User: The target is a Formin 2 domain-containing protein from Cellulophaga, possibly just one domain of it.

Target sequence: MALRIDHINNFMEVKGNLNSQNMKALKSHIDYYLKGNEKLILSLDNVNNIMYSSAKQLEQLYIKVAKNNKVLAIVGQENKQIASIMEMSNTSYIFSNDRV

Starting binder: QNSLYWYWFYDDENGVLIRSSSVTYLIEFLTNIIESLEEDDDDDEDDDDEIEYYRRARRYFQRIREEEERRQQ

Computed backbone of the complex, before any changes:
Amino acid sequence: MALRIDHINNFMEVKGNLNSQNMKALKSHIDYYLKGNEKLILSLDNVNNIMYSSAKQLEQLYIKVAKNNKVLAIVGQENKQIASIMEMSNTSYIFSNDRV
Amino acid sequence: QNSLYWYWFYDDENGVLIRSSSVTYLIEFLTNIIESLEEDDDDDEDDDDEIEYYRRARRYFQRIREEEERRQQ
């Protein structure tokens, strides 16, 4: 199943299944956008599945962006289709869900 | 002119369909891919069709952006 990325302004929505191959492409889009911008909102609300390795890659990207003093705001914590993998990989903390 | 156009690029190598409202984003992203492919080609024969696919896509979007800039005059 192909991955789809919908990009408008500072927002990207991901649809489909994240695996190691298309995660490389997604990472390239995020890296490129953030070279010229300070913040990107990445939505995983409509992702159907994520591989464990892809979750770890996303975490590393999140950490890298933070080290460069930029913001990758990842939303989709309510997406039950990926919640188990994100929990098992200890990556759920990267979700931006401020219910304070 | 509409205030929101969508530009579509199919990255067949990675199985990714990207839709962006910015033609400039796609041109610059394609440039980044092309440069990365050129830099990583240090010991193997590349698939020239792959890099040419990205180059043709970039030229297509470059022509679109030039036309849009001309119309804004």
């Amino acid at each position: 199943m192909a991955l789809r990325i919908d990009h408008i302004n500072n927002f990207m929505e991901v649809k489909g299944n994240l695996n190691s191959q298309n995660m490389k492409a997604l990472k390239s889009h995020i890296d490129y956008y953030l070279k010229g911008n300070e913040k990107l909102i990445l939505s995983l609300d409509n992702v159907n599945n994520i591989m464990y390795s892809s979750a770890k890659q996303l975490e590393q990207l999140y950490i890298k962006v933070a080290k460069n003093n930029k913001v990758l705001a990842i939303v989709g914590q309510e997406n039950k289709q990926i919640a188990s993998i994100m929990e098992m990989s200890n990556t759920s903390y990267i979700f931006s869900n401020d219910r304070v | 002119q509409n205030s929101l156009y969508w530009y579509w690029f199919y990255d067949d190598e990675n199985g990714v369909l990207i839709r962006s409202s910015s033609v400039t984003y796609l041109i610059e992203f394609l440039t980044n891919i092309i440069e990365s492919l050129e830099e990583d080609d240090d010991d193997d024969e590349d698939d020239d069709d792959e890099i040419e696919y990205y180059r043709r896509a970039r030229r297509y979007f470059q022509r679109i952006r030039e036309e849009e800039e001309r119309r804004q005059q």

How does this binder sit?

Expert: The structures and binding changes here are all predicted, not measured. The binder's second strand pairs with the target strand from Leu3 to His7 through backbone hydrogen bonds. Alongside, its first helix rests against the target helix carrying His29 and Tyr32.

User: Does Phe29Arg weaken the interaction with the target?

Expert: Yes, predicted binding falls sharply. Binder Phe29 packs against target Ser28, His29 and Tyr32, and with arginine no reliable pose emerges. A flexible, charged side chain probably cannot replace that ring.

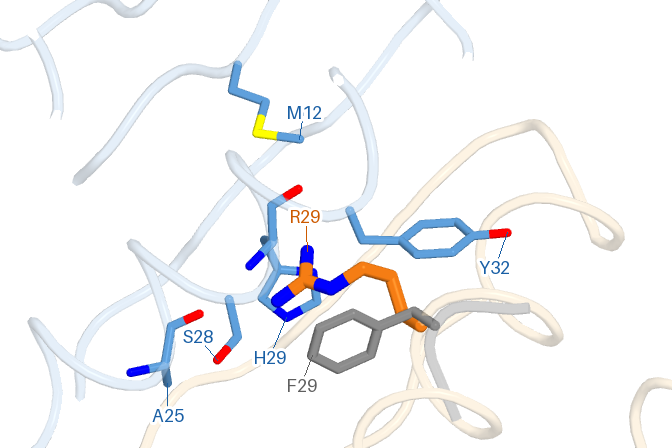
Phe29Arg overlaid on the earlier pose near target Ser28, His29 and Tyr32, with the old side chain gray, the new one orange and target residues blue. Here and below, any dashes link polar atoms that lie close in one sampled model; a bond that most other predictions lack is treated as absent in the text.

User: I'm thinking about Glu50Gln. Worth it?

Expert: Probably, yes: a gain is predicted, and this design becomes the running best. Neither residue at this site in the binder's second helix keeps any contact with the target, so the contacts leave the gain unexplained.

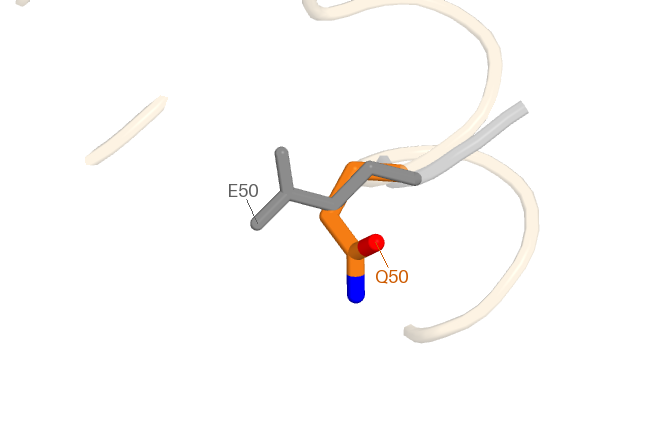
Glu50Gln, with no target residue close enough to draw.

User: Suppose Arg19Asn were present. Would this be a poorer binder?

Expert: Yes, much poorer in the prediction. Binder Arg19 pairs its backbone with target Ile5 and His7 and forms a salt bridge with Asp6. Short, neutral asparagine cannot make that bridge, which may be partly why its placement becomes uncertain.

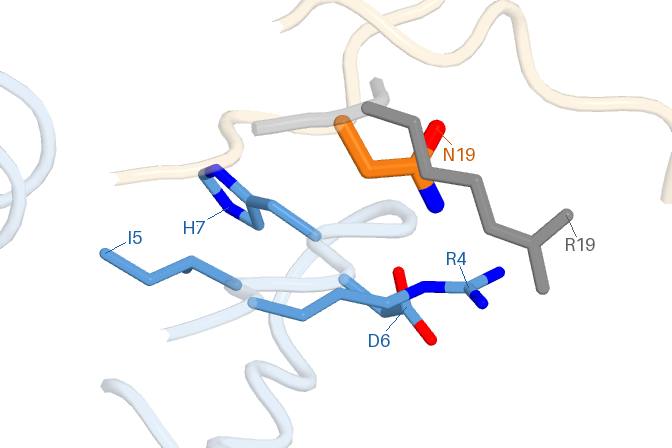
Arg19Asn beside target Arg4, Ile5, Asp6 and His7.

User: Does Tyr25Trp weaken the interaction?

Expert: Yes, a large loss is predicted. Binder Tyr25 nestles among target His7, Tyr32 and Tyr33 and hydrogen-bonds to His29. Tryptophan, which yields no dependable pose, is bulkier and lacks the hydroxyl; either difference could matter.

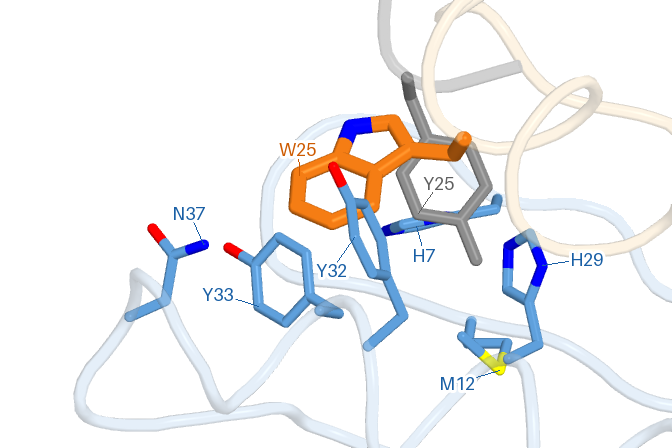
Tyr25Trp among target His7, His29, Tyr32 and Tyr33.

User: Is Ser21Tyr worth making?

Expert: Probably not; predicted binding drops steeply. Binder Ser21, just past the paired strand, makes a backbone hydrogen bond with target His7 and touches Ile8. Tyrosine leaves the pose unresolved, perhaps because a rigid ring fits poorly in this loop.

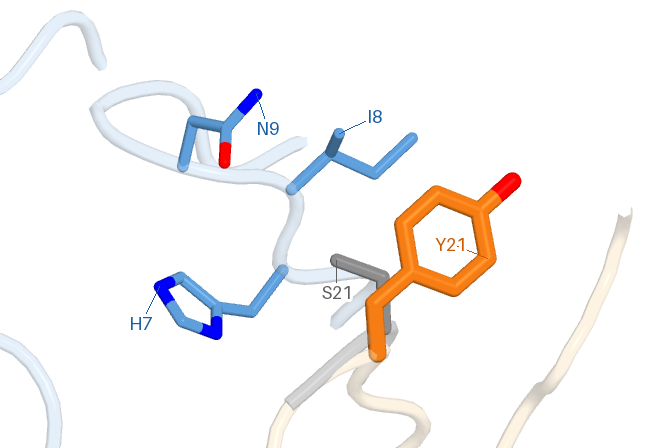
Ser21Tyr near target His7, Ile8 and Asn9.

User: Suppose it were Ser21Lys. A poorer binder?

Expert: No, a better one by prediction, and the new running best, carrying Glu50Gln too. Lysine keeps both of serine's contacts. Elsewhere, binder Asn2 gains a hydrogen bond to target Asn9, while binder Leu4 and Trp6 leave target Ile8. Lysine's flexibility may let it fit where tyrosine seemingly cannot, though the source of the gain is unclear.

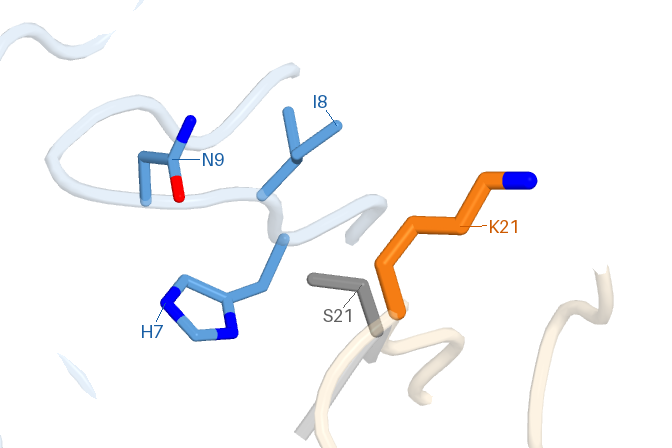
Ser21Lys near target His7, Ile8 and Asn9.

User: Does Gly15Leu weaken the interaction?

Expert: Yes, greatly, according to the prediction. Binder Gly15 only grazes target Ala2 and Leu3, yet leucine gives no trustworthy pose. Glycine may allow a backbone shape that the start of this strand needs.

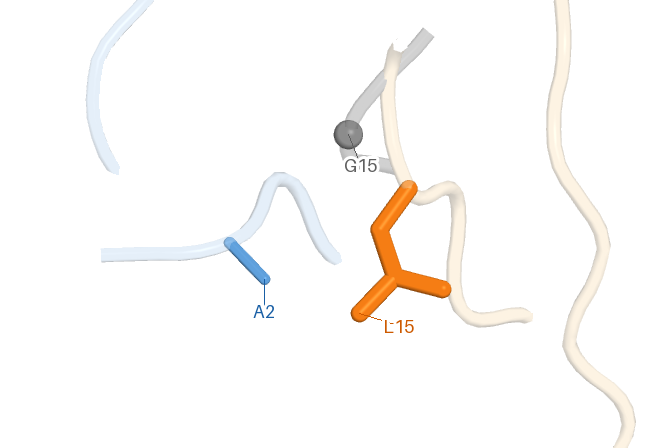
Gly15Leu beside target Ala2.

User: What about Ile18Glu? Worthwhile?

Expert: Probably not; binding is expected to fall a long way. Binder Ile18 packs against target Ile5 and His29, between strand and helix. Glutamate finds no convincing placement, plausibly because burying a charge there is costly.

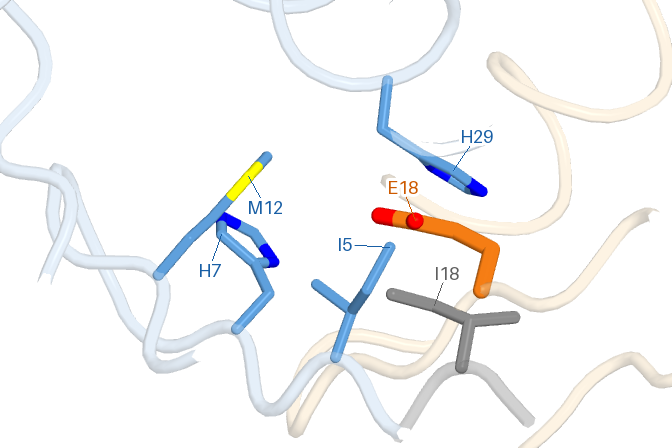
Ile18Glu overlaid on the earlier pose near target Ile5 and His29.

User: With Arg19Tyr, would the binder be poorer?

Expert: Yes, it is predicted to be poorer, though less drastically than with asparagine. Tyrosine keeps the backbone pairing and the packing on target Arg4 and Asp6, but loses the salt bridge. Both replacements suggest that the bridge is valuable, despite the like charge of target Arg4 nearby.

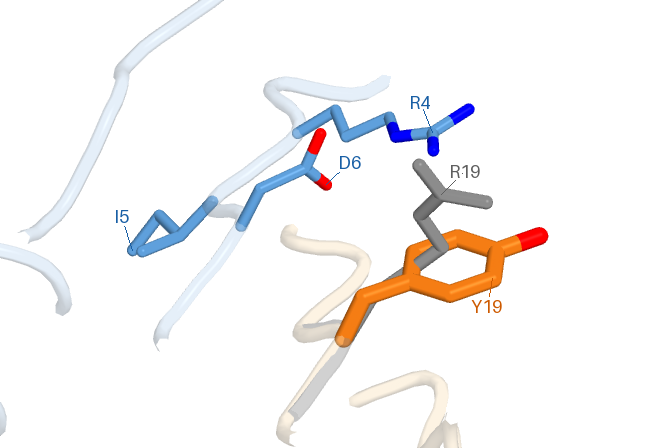
Arg19Tyr beside target Arg4, Ile5 and Asp6.

User: Does Glu28Leu weaken the interaction?

Expert: Yes, the modelled interaction weakens. Binder Glu28 packs against target Tyr32 and hydrogen-bonds to it, whereas leucine only brushes it. Binder Tyr25 also shifts its packing from that tyrosine to target Met12. A polar partner seems to suit this spot.

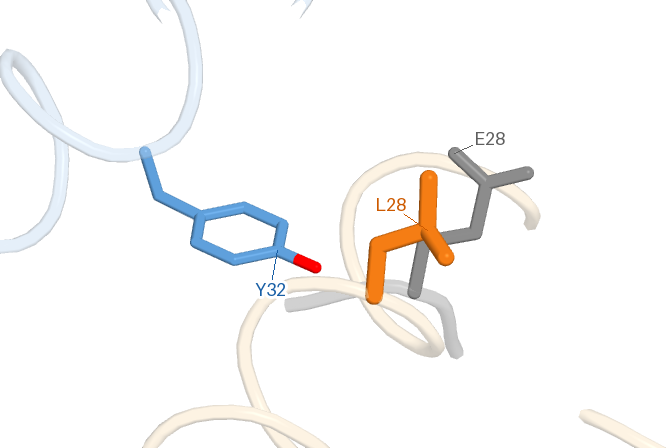
Glu28Leu beside target Tyr32.

User: I'm considering Val16Leu. Worth it?

Expert: Probably not; a steep fall in binding is predicted. Binder Val16 fits among target Leu3, Ile5, Asn22 and Ala25, and leucine produces no settled pose. The space may be too tight, and valine's branching also suits a strand better.

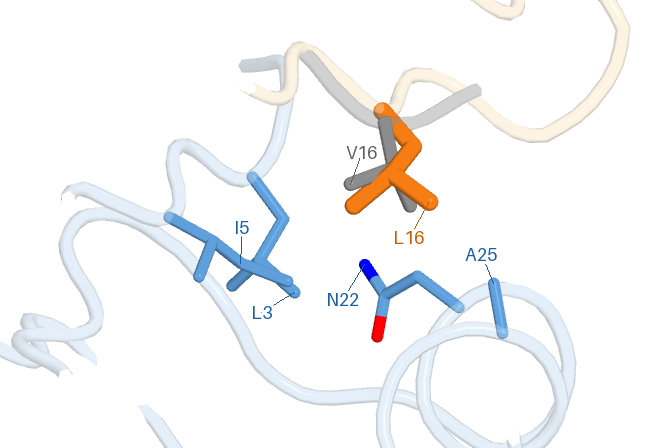
Val16Leu among target Leu3, Ile5, Asn22 and Ala25.

User: Suppose Tyr25Ser were present. Would binding be poorer?

Expert: Yes, far poorer as modelled, with no reliable pose. Serine is probably too short to reproduce tyrosine's packing or its hydrogen bond to target His29. Taken with tryptophan, this suggests that the site needs both tyrosine's size and its hydroxyl placement.

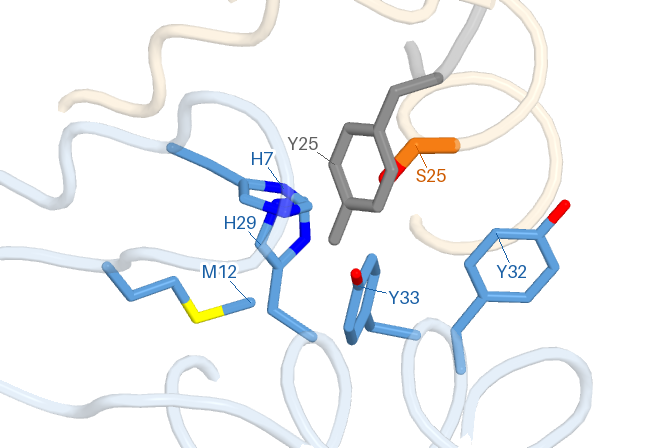
Tyr25Ser among target His7, His29, Tyr32 and Tyr33.

User: Does Leu17Phe weaken the interaction?

Expert: Yes, the predicted loss is large. Like leucine, phenylalanine pairs its backbone with target Leu3 and Ile5 and packs on Arg4. Binder Arg19 stops packing on Arg4, but so small a change hardly explains the drop.

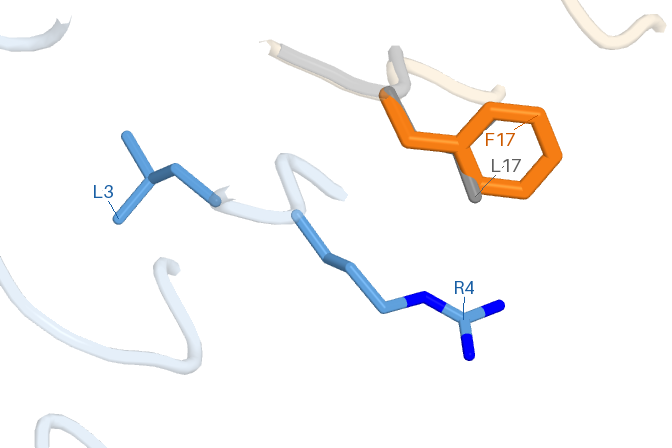
Leu17Phe beside target Leu3 and Arg4.

User: Would Asn32Tyr be worth making?

Expert: Probably, yes: a large gain is predicted, and it joins Glu50Gln and Ser21Lys in the running best. Binder Asn32 touches target Tyr32 and hydrogen-bonds to Lys35. The new tyrosine gives up that bond but packs on both residues, and this broader surface plausibly drives the gain. Binder Tyr25 also trades contact with target Tyr33 for Met12.

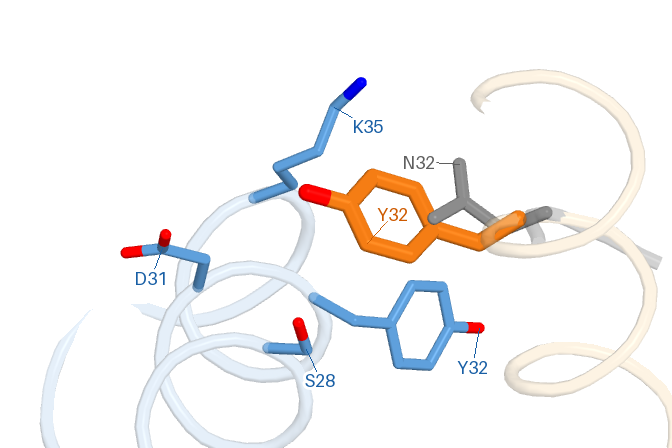
Asn32Tyr beside target Tyr32 and Lys35.

User: Suppose Leu17Tyr were added. A poorer binder?

Expert: No, it is predicted to be about as good, so Leu17 stays. Tyrosine keeps the backbone pairing and the packing on target Arg4, and also reaches Ala2. Binder Arg19 again stops packing on Arg4, so neither that loss nor ring size alone explains the phenylalanine result. The background also differs, now including Asn32Tyr.

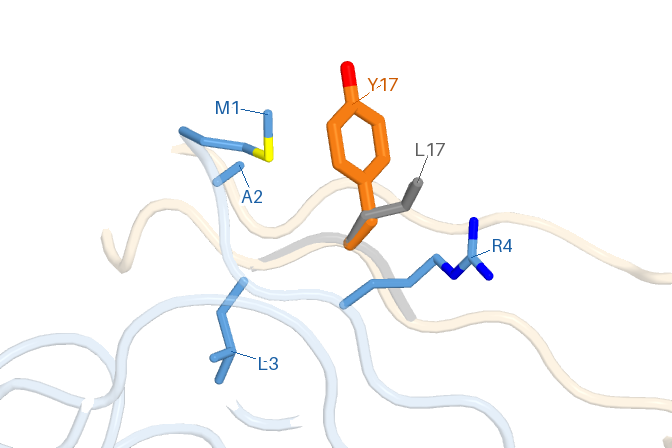
Leu17Tyr near target Ala2, Leu3 and Arg4.

User: Does Ser20Ala weaken the interaction?

Expert: No, predicted binding is essentially unaffected, and the running best keeps serine. Binder Ser20 packs against and hydrogen-bonds to target His7, which alanine scarcely contacts. That bond apparently contributes little.

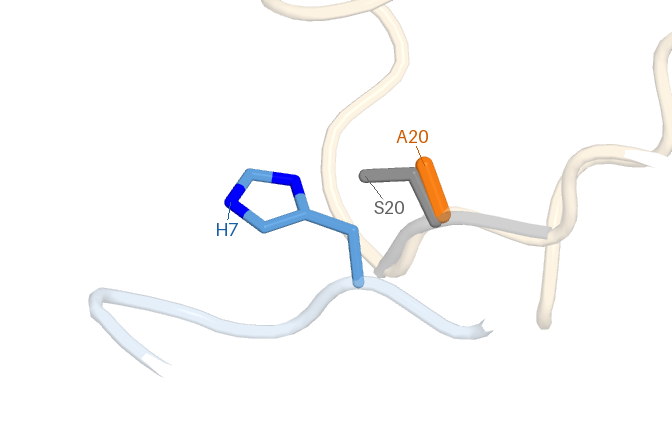
Ser20Ala beside target His7.

User: Which design comes out best, and what does this target want?

Expert: The best carries Ser21Lys/Asn32Tyr/Glu50Gln. It is predicted to bind far better than the start, with a confidently modelled interface.

Final sequence: QNSLYWYWFYDDENGVLIRSKSVTYLIEFLTYIIESLEEDDDDDEDDDDQIEYYRRARRYFQRIREEEERRQQ

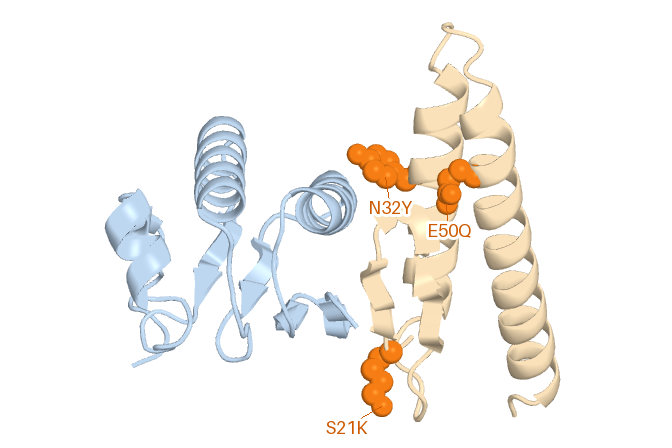
The final complex, with the target pale blue, the binder pale orange and side chains that differ from the start as orange spheres.

The predictions favor a binder strand paired with target Leu3 through His7. Along it, they favor glycine at binder position 15, compact hydrophobic Val16 and Ile18 against target Ile5, and positively charged Arg19 for target Asp6. Position 17 accepts leucine or tyrosine, position 20 serine or alanine, and flexible lysine is preferred at 21.

Against the target helix, they favor aromatic side chains at binder positions 25, 29 and 32 (tyrosine, phenylalanine and tyrosine), with Glu28 hydrogen-bonding to target Tyr32. Away from the interface, glutamine is preferred at 50 for unclear reasons.

They argue against added bulk at binder positions 15 and 16, charge at 18 or 29, phenylalanine at 17, tyrosine at 21, resizing Tyr25, and giving up the polar contacts of Arg19 or Glu28.